Researcher: An arginine juts from a target helix, right beside a histidine, at the site this 63-residue minibinder is meant to cover. The target is a DNA-binding methylated-DNA--cysteine S-methyltransferase from Chytridiomycota incertae sedis.

Target sequence: MAEYEDFRRKVLAAIRQIPEGKVTTYGHVAKLVGKPKHSRHVGAILRTLTRAEEGDVPWQRVINHRGRVSLRDPRDSVRRQAEILQAEGVEIHQDEWLQWTVSLRRHGWFPEARDIRL

Starting binder: DADEDEEDEDDYFDRIIDLIDRLRDRSGDNEGGTRTLREIMYLLFLLDSKADENEDEAEEEEQ

Computed backbone of the complex, before any changes:
């Protein structure tokens, strides 16, 4: 239990440090906290945030490694994430399958663990 | 989609998370449901951590 709670705390701490106008990936967050094979747990944490955490944690700034906004199955959640990112100055495009995408080259934030505070 | 940094055999993981989401929607914000969610997330975390430690057991995935 303590190791998981430490992991969860560090995941949220890393996500809080993503600059406005930037995004990162689930896999990179997992790498930053020292658990590179636990990227799916980063996604699960973000899907299960408390209501208070939803207002405090910039969950919208985490997307998949292909640049797709795709965290939850409900259409409102995906559209809401895209709208918030656009308001932050992130360019959103649609691919050929009408999925919302972000250029990781232009908007990506991929620091090393030494460059962030956990 | 082979490069998503996720294991493709994670059907059970995603199904468990979906069940937890549905239970959370039914239960609202009660403390019993939150504790149960945390315990399930913890067990899933432990399973993945043990898989990392048992690299020699990669072939057991066929079983």
């Amino acid at each position: 239990m303590a190791e998981y709670e430490d992991f969860r705390r560090k995941v949220l701490a890393a996500i809080r440090q993503i600059p406005e106008g930037k995004v990162t990936t689930y896999g990179h967050v997992a790498k930053l906290v020292g658990k590179p094979k636990h990227s799916r747990h980063v996604g699960a944490i973000l899907r299960t945030l408390t209501r208070a955490e939803e207002g405090d944690v910039p969950w919208q700034r985490v997307i998949n490694h292909r640049g797709r906004v795709s965290l939850r199955d409900p259409r409102d959640s995906v559209r809401r994430q895209a709208e918030i990112l656009q308001a932050e100055g992130v360019e959103i495009h649609q691919d050929e399958w009408l999925q919302w995408t972000v250029s990781l080259r232009r908007h990506g934030w991929f620091p090393e663990a030494r460059d962030i505070r956990l | 989609d082979a490069d998503e940094d996720e294991e493709d055999e994670d059907d059970y993981f995603d199904r468990i998370i979906d069940l937890i989401d549905r239970l959370r929607d039914r239960s609202g914000d009660n403390e019993g449901g939150t504790r149960t969610l945390r315990e399930i997330m913890y067990l899933l975390f432990l399973l993945d951590s043990k898989a990392d430690e048992n690299e020699d057991e990669a072939e057991e995935e066929e079983q």

Modeller: All structures and effects here come from computation, not experiment. Each variant is built on the best design so far, the incumbent, and compared with it.

Researcher: Take D10N+D21E+D56E. The binder's loop residue D10 forms a salt bridge with target R40, D21 in its first helix pairs with target R47, and D56 in its second has no steady contact. How does this rank against the start?

Modeller: The variant is predicted to bind more strongly and becomes the incumbent. N10 hydrogen-bonds to target R40, E21 keeps the bridge, and E56 stays free. The longer glutamate may reach target R47 more comfortably, but no change can be credited alone.

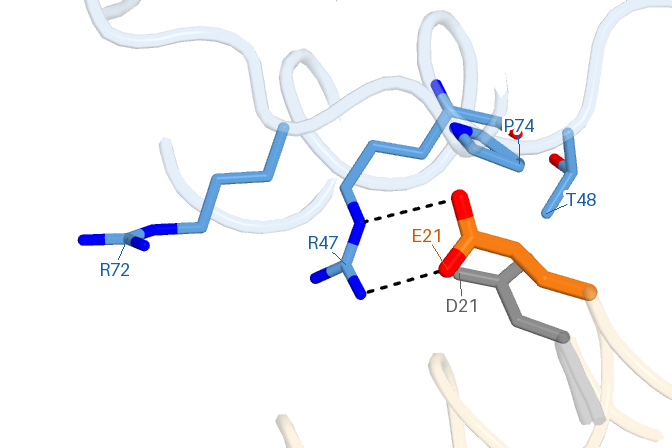
D21E near target R47, T48 and R72, with the old side chain gray, the new one orange and target residues blue. Only one of the repeated predictions is pictured each time, with dashes for its possible hydrogen bonds; a bond that most other predictions lack is treated as absent in the text.

Researcher: Binder F13, in the first helix, rests against target R40, H41 and A44. Any predicted benefit from F13H?

Modeller: None. It is a large predicted liability, and the binder cannot be placed reliably. The smaller, more polar ring probably suits this patch less well.

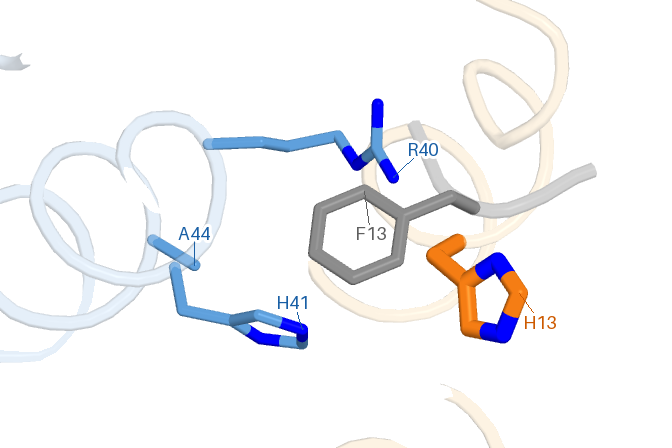
F13H beside target R40, H41 and A44.

Researcher: Y42I+F45K+D48N alters the second helix. Binder Y42 touches target M1 and Y4; F45 lies against target E3, Y4, F7 and H38; and D48 engages target H38, R40 and H41. What affinity change is expected?

Modeller: A large decrease, with no dependable pose. Losing aromatic packing and the salt bridge to target R40 could each contribute.

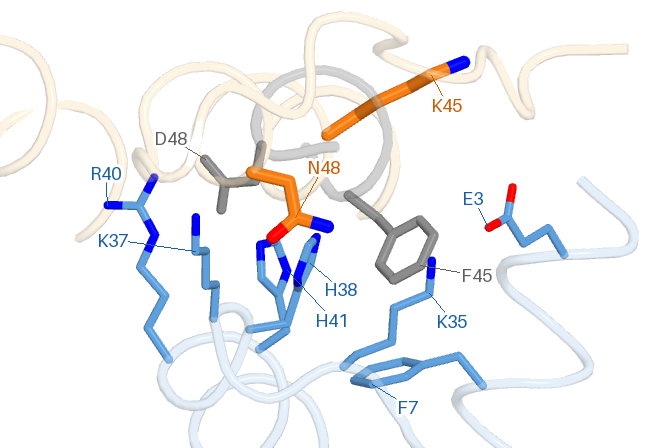
F45K+D48N laid onto the earlier design's pose, near target E3, F7, H38, R40 and H41.

Researcher: How does M41R+F45A+E55D rank? Binder M41 contacts target Y4, A44 and I45, binder F45 sits a turn along, and E55 pairs with target K37.

Modeller: The incumbent is predicted to bind more strongly. The variant's placement is uncertain, but putting charge in a nonpolar patch and removing a ring are plausible costs.

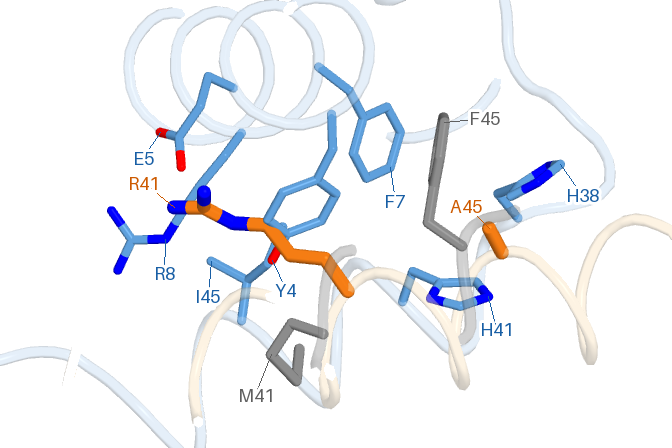
M41R+F45A laid onto the earlier design's pose, near target Y4, F7, H38 and I45.

Researcher: Any predicted benefit from F13L+R38V? Binder F13 covers the patch around target H41, while R38, in the second helix, bridges to target E5 and lies against the like-charged target R8.

Modeller: None. Predicted binding is far weaker, and no trustworthy pose emerges. The lost ring, the lost charge pair or both may be responsible.

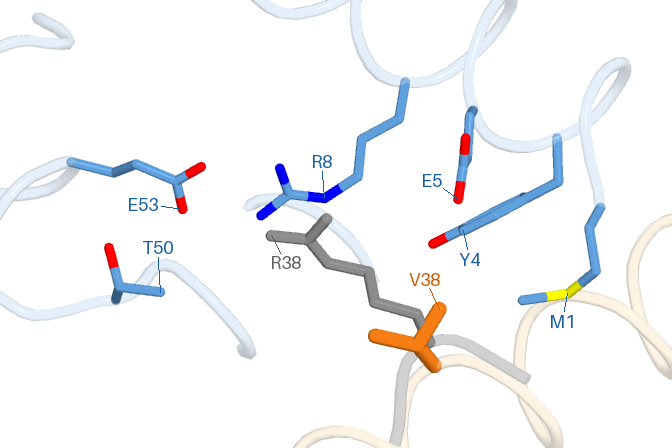
R38V near target Y4, E5 and R8.

Researcher: What affinity change is expected from E55L, which replaces the binder's second-helix partner for target K37?

Modeller: None to speak of, so the incumbent stays. L55 makes no lasting contact, while binder I20 gains packing against target T48. That salt bridge seems dispensable, as exposed ones often are.

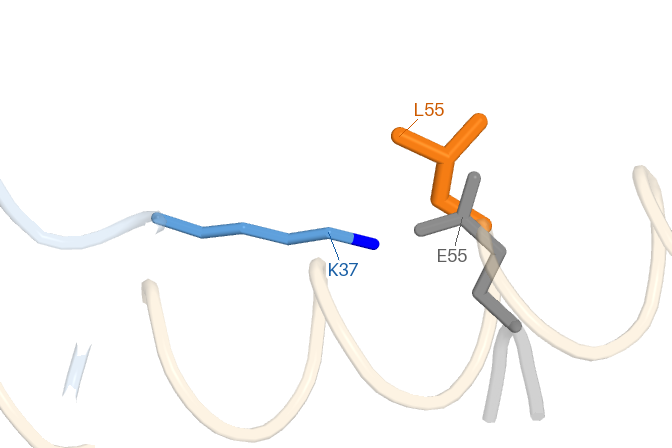
E55L with target K37.

Researcher: Rank R38D against the incumbent. It reverses the binder charge facing target E5 and R8.

Modeller: The incumbent has the stronger predicted binding. With no reliable pose, I can only infer that aspartate is repelled by target E5 and gains too little from target R8 to compensate.

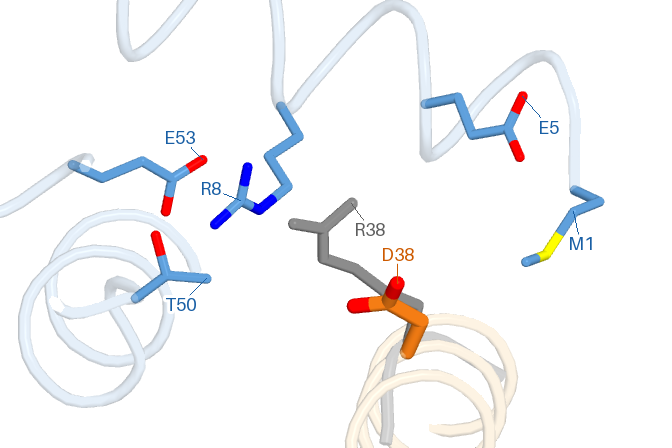
R38D near target E5, R8 and E53.

Researcher: Binder D52, in the second helix, leans on target K37. Any predicted benefit from D52Y?

Modeller: Yes, a large one, and it is carried forward. Y52 lies against target K37 and H38 and hydrogen-bonds to the K37 backbone. Binder E56 replaces E55 as that lysine's salt-bridge partner, and binder D11 pairs with target R40. Tyrosine probably helps by combining a broad ring with a hydroxyl that can reach the backbone.

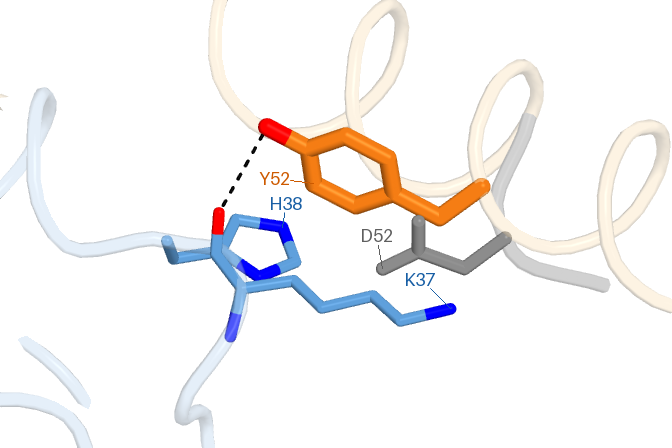
D52Y beside target K37 and H38.

Researcher: What affinity change is expected from E6D+F13I? The binder's loop residue E6 grazes target R66, and F13 still meets target R40, H41 and A44.

Modeller: A large decrease, without a credible pose. A branched side chain may be a poor substitute for a flat ring, though E6D could contribute too.

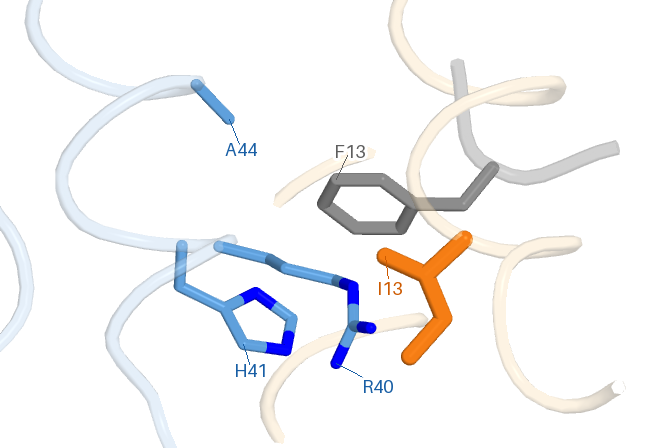
F13I beside target R40, H41 and A44.

Researcher: Binder D48 forms a salt bridge with target R40, and both touches and hydrogen-bonds to target H41. How does D48S rank?

Modeller: The incumbent is predicted to bind far more strongly. Serine keeps the hydrogen bond but loses the bridge and packing. Binder N10 and D14 engage target R40 without making up the loss, which suggests that a carboxylate matters at this particular spot.

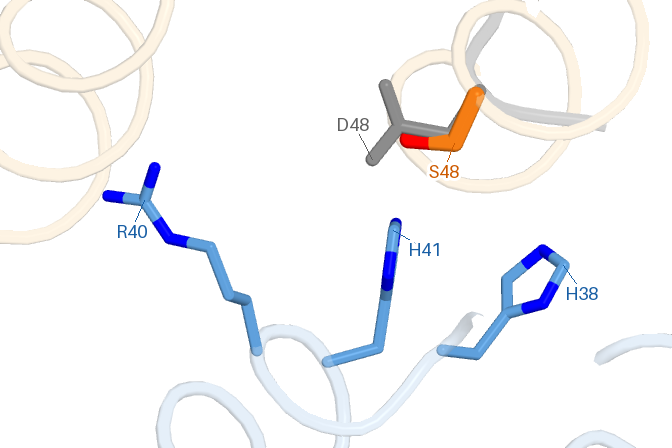
D48S beside target H38, R40 and H41.

Researcher: Any predicted benefit from E6Q+D29W+R38F? Binder E6 brushes target R66, and R38 pairs with target E5. D29, in the loop between the binder's helices, touches target T50 and hydrogen-bonds to the backbone of target R51 and A52.

Modeller: None. It is a severe predicted liability. Q6 and W29 hold no steady contact, and F38 only rests on target R8. Losing the loop's hydrogen bonds and the salt bridge probably hurts, in unknown proportions.

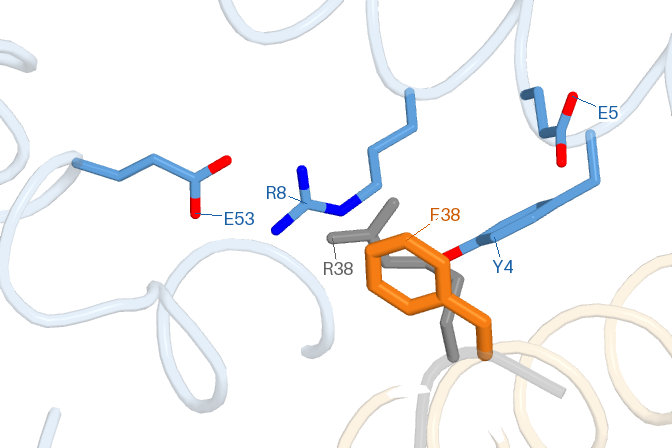
R38F near target Y4, E5 and R8.

Researcher: What affinity change is expected from L37I+M41L? In the binder's second helix, L37 has no steady contact and M41 meets target Y4, A44 and I45.

Modeller: An increase, and both changes are kept. I37 skims target T48, L41 retains only target Y4, and binder E21 adds packing against target R47. These contacts do not clearly explain the gain.

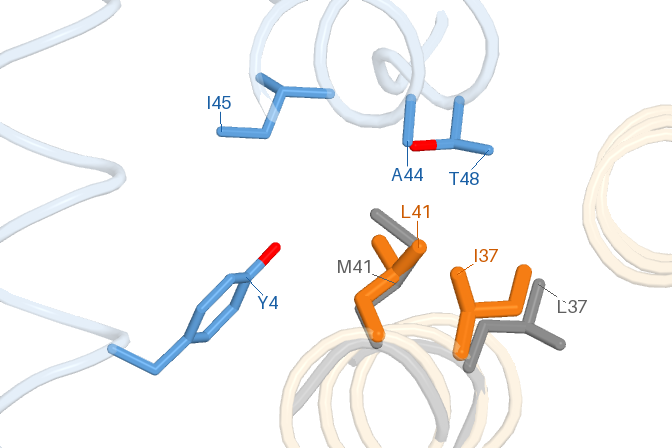
L37I+M41L near target Y4, A44, I45 and T48.

Researcher: Rank I17V+R24K+L46K. In the binder's first helix, I17 touches target A44 and R47, while R24 engages target T48, E54 and the L49 backbone. Binder L46, in the second helix, has no steady partner.

Modeller: They look equivalent in predicted binding, so the incumbent stays. V17 and K24 preserve the old contacts, and K46 bridges to target E3. Other contacts lapse, including binder D14's bridge to target R47, so gains and losses may cancel.

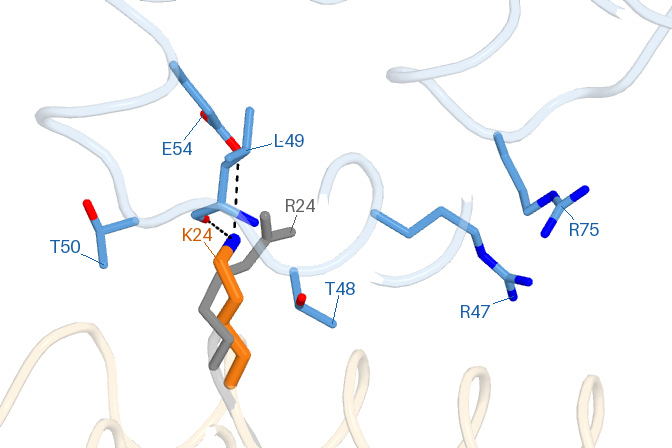
R24K near target T48, L49 and E54.

Researcher: Any predicted benefit from R38Q+E39L? Binder R38 now lies along target Y4, E5 and R8, keeping its salt bridge, and its neighbour E39 touches target M1.

Modeller: None; modelled binding falls sharply. Q38 only grazes target Y4 and R8, and L39 loses contact. This fits a need for positive charge opposite target E5, although E39L may share the blame.

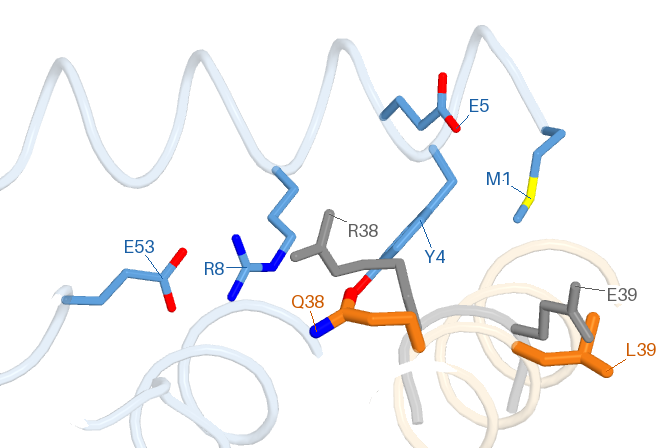
R38Q+E39L near target M1, Y4, E5 and R8.

Researcher: What affinity change is expected from F13H on this incumbent, where binder F13 again covers target R40, H41 and A44?

Modeller: A decrease. H13 touches only target R40, and binder D48 loses its bridge to that arginine. Phenylalanine may both fill the patch and help position the arginine.

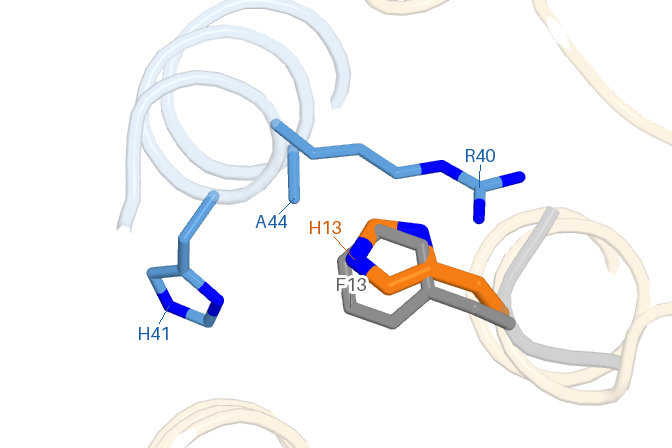
F13H with target R40, H41 and A44.

Researcher: Binder D3, in the opening loop, has no stable contact. How does D3N rank?

Modeller: Neither design leads in predicted binding, and D3 stays. N3 just brushes target S39, probably too lightly to matter.

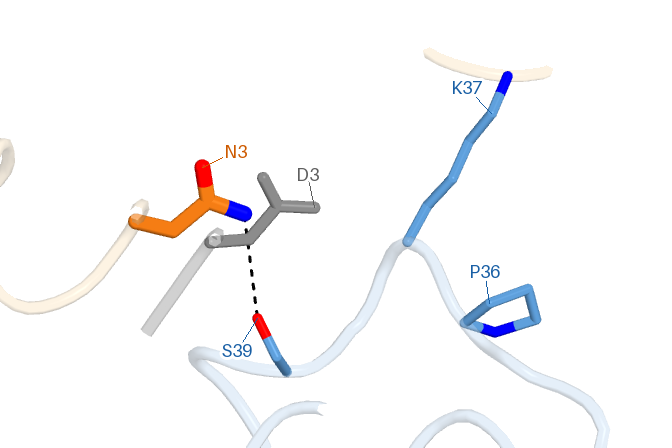
D3N near target P36, K37 and S39.

Researcher: Binder I20, in the first helix, sits against target T48. Any predicted benefit from I20L?

Modeller: Yes, a predicted benefit, and the change is kept. L20 itself hardly reaches target T48, but binder I37 now settles against it. The new shape may let the binder's helices fit better around that threonine.

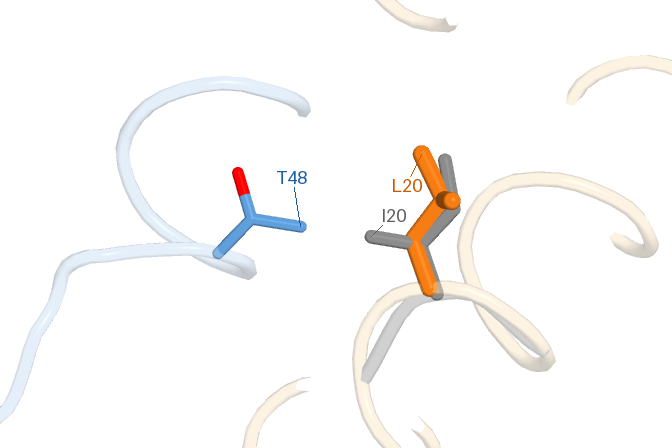
I20L beside target T48.

Researcher: Which design comes out best overall?

Modeller: The one carrying D10N+I20L+D21E+L37I+M41L+D52Y+D56E. It is predicted to bind far more strongly than the start, with a confidently modelled interface.

Final binder: DADEDEEDENDYFDRIIDLLERLRDRSGDNEGGTRTIREILYLLFLLDSKAYENEEEAEEEEQ

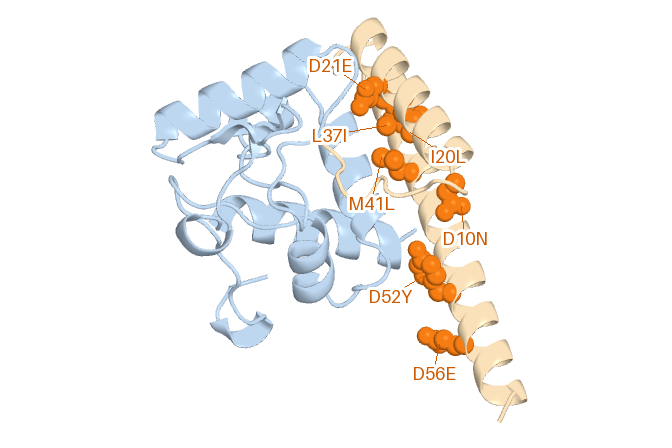
The final complex, with the target pale blue, the binder pale orange and side chains that differ from the start as orange spheres.

Researcher: So what does this target want from a binder?

Modeller: The predictions favor aromatic rings around the target stretch from K37 to A44: phenylalanine at binder position 13 and tyrosine at 52. Binder Y42 and F45 cover the target's N-terminal region, though they are only ever replaced alongside other changes.

They also favor well-placed charges, with aspartate at binder position 48 facing target R40 and H41, and arginine at 38 facing target E5. In the best design, binder D14, D18 and E21 surround target R47 and binder D29 holds the target backbone, but their separate worth is untested. Aliphatic side chains suit the area around target T48 and Y4, with leucine at binder position 20 and, as a pair, isoleucine at 37 and leucine at 41.

The predictions argue against replacing binder F13 or R38, since every variant doing so fares worse, and against trading binder D48 for serine. Binder positions 3 and 55 look tolerant, so a contact gained or lost at the edge need not change predicted binding.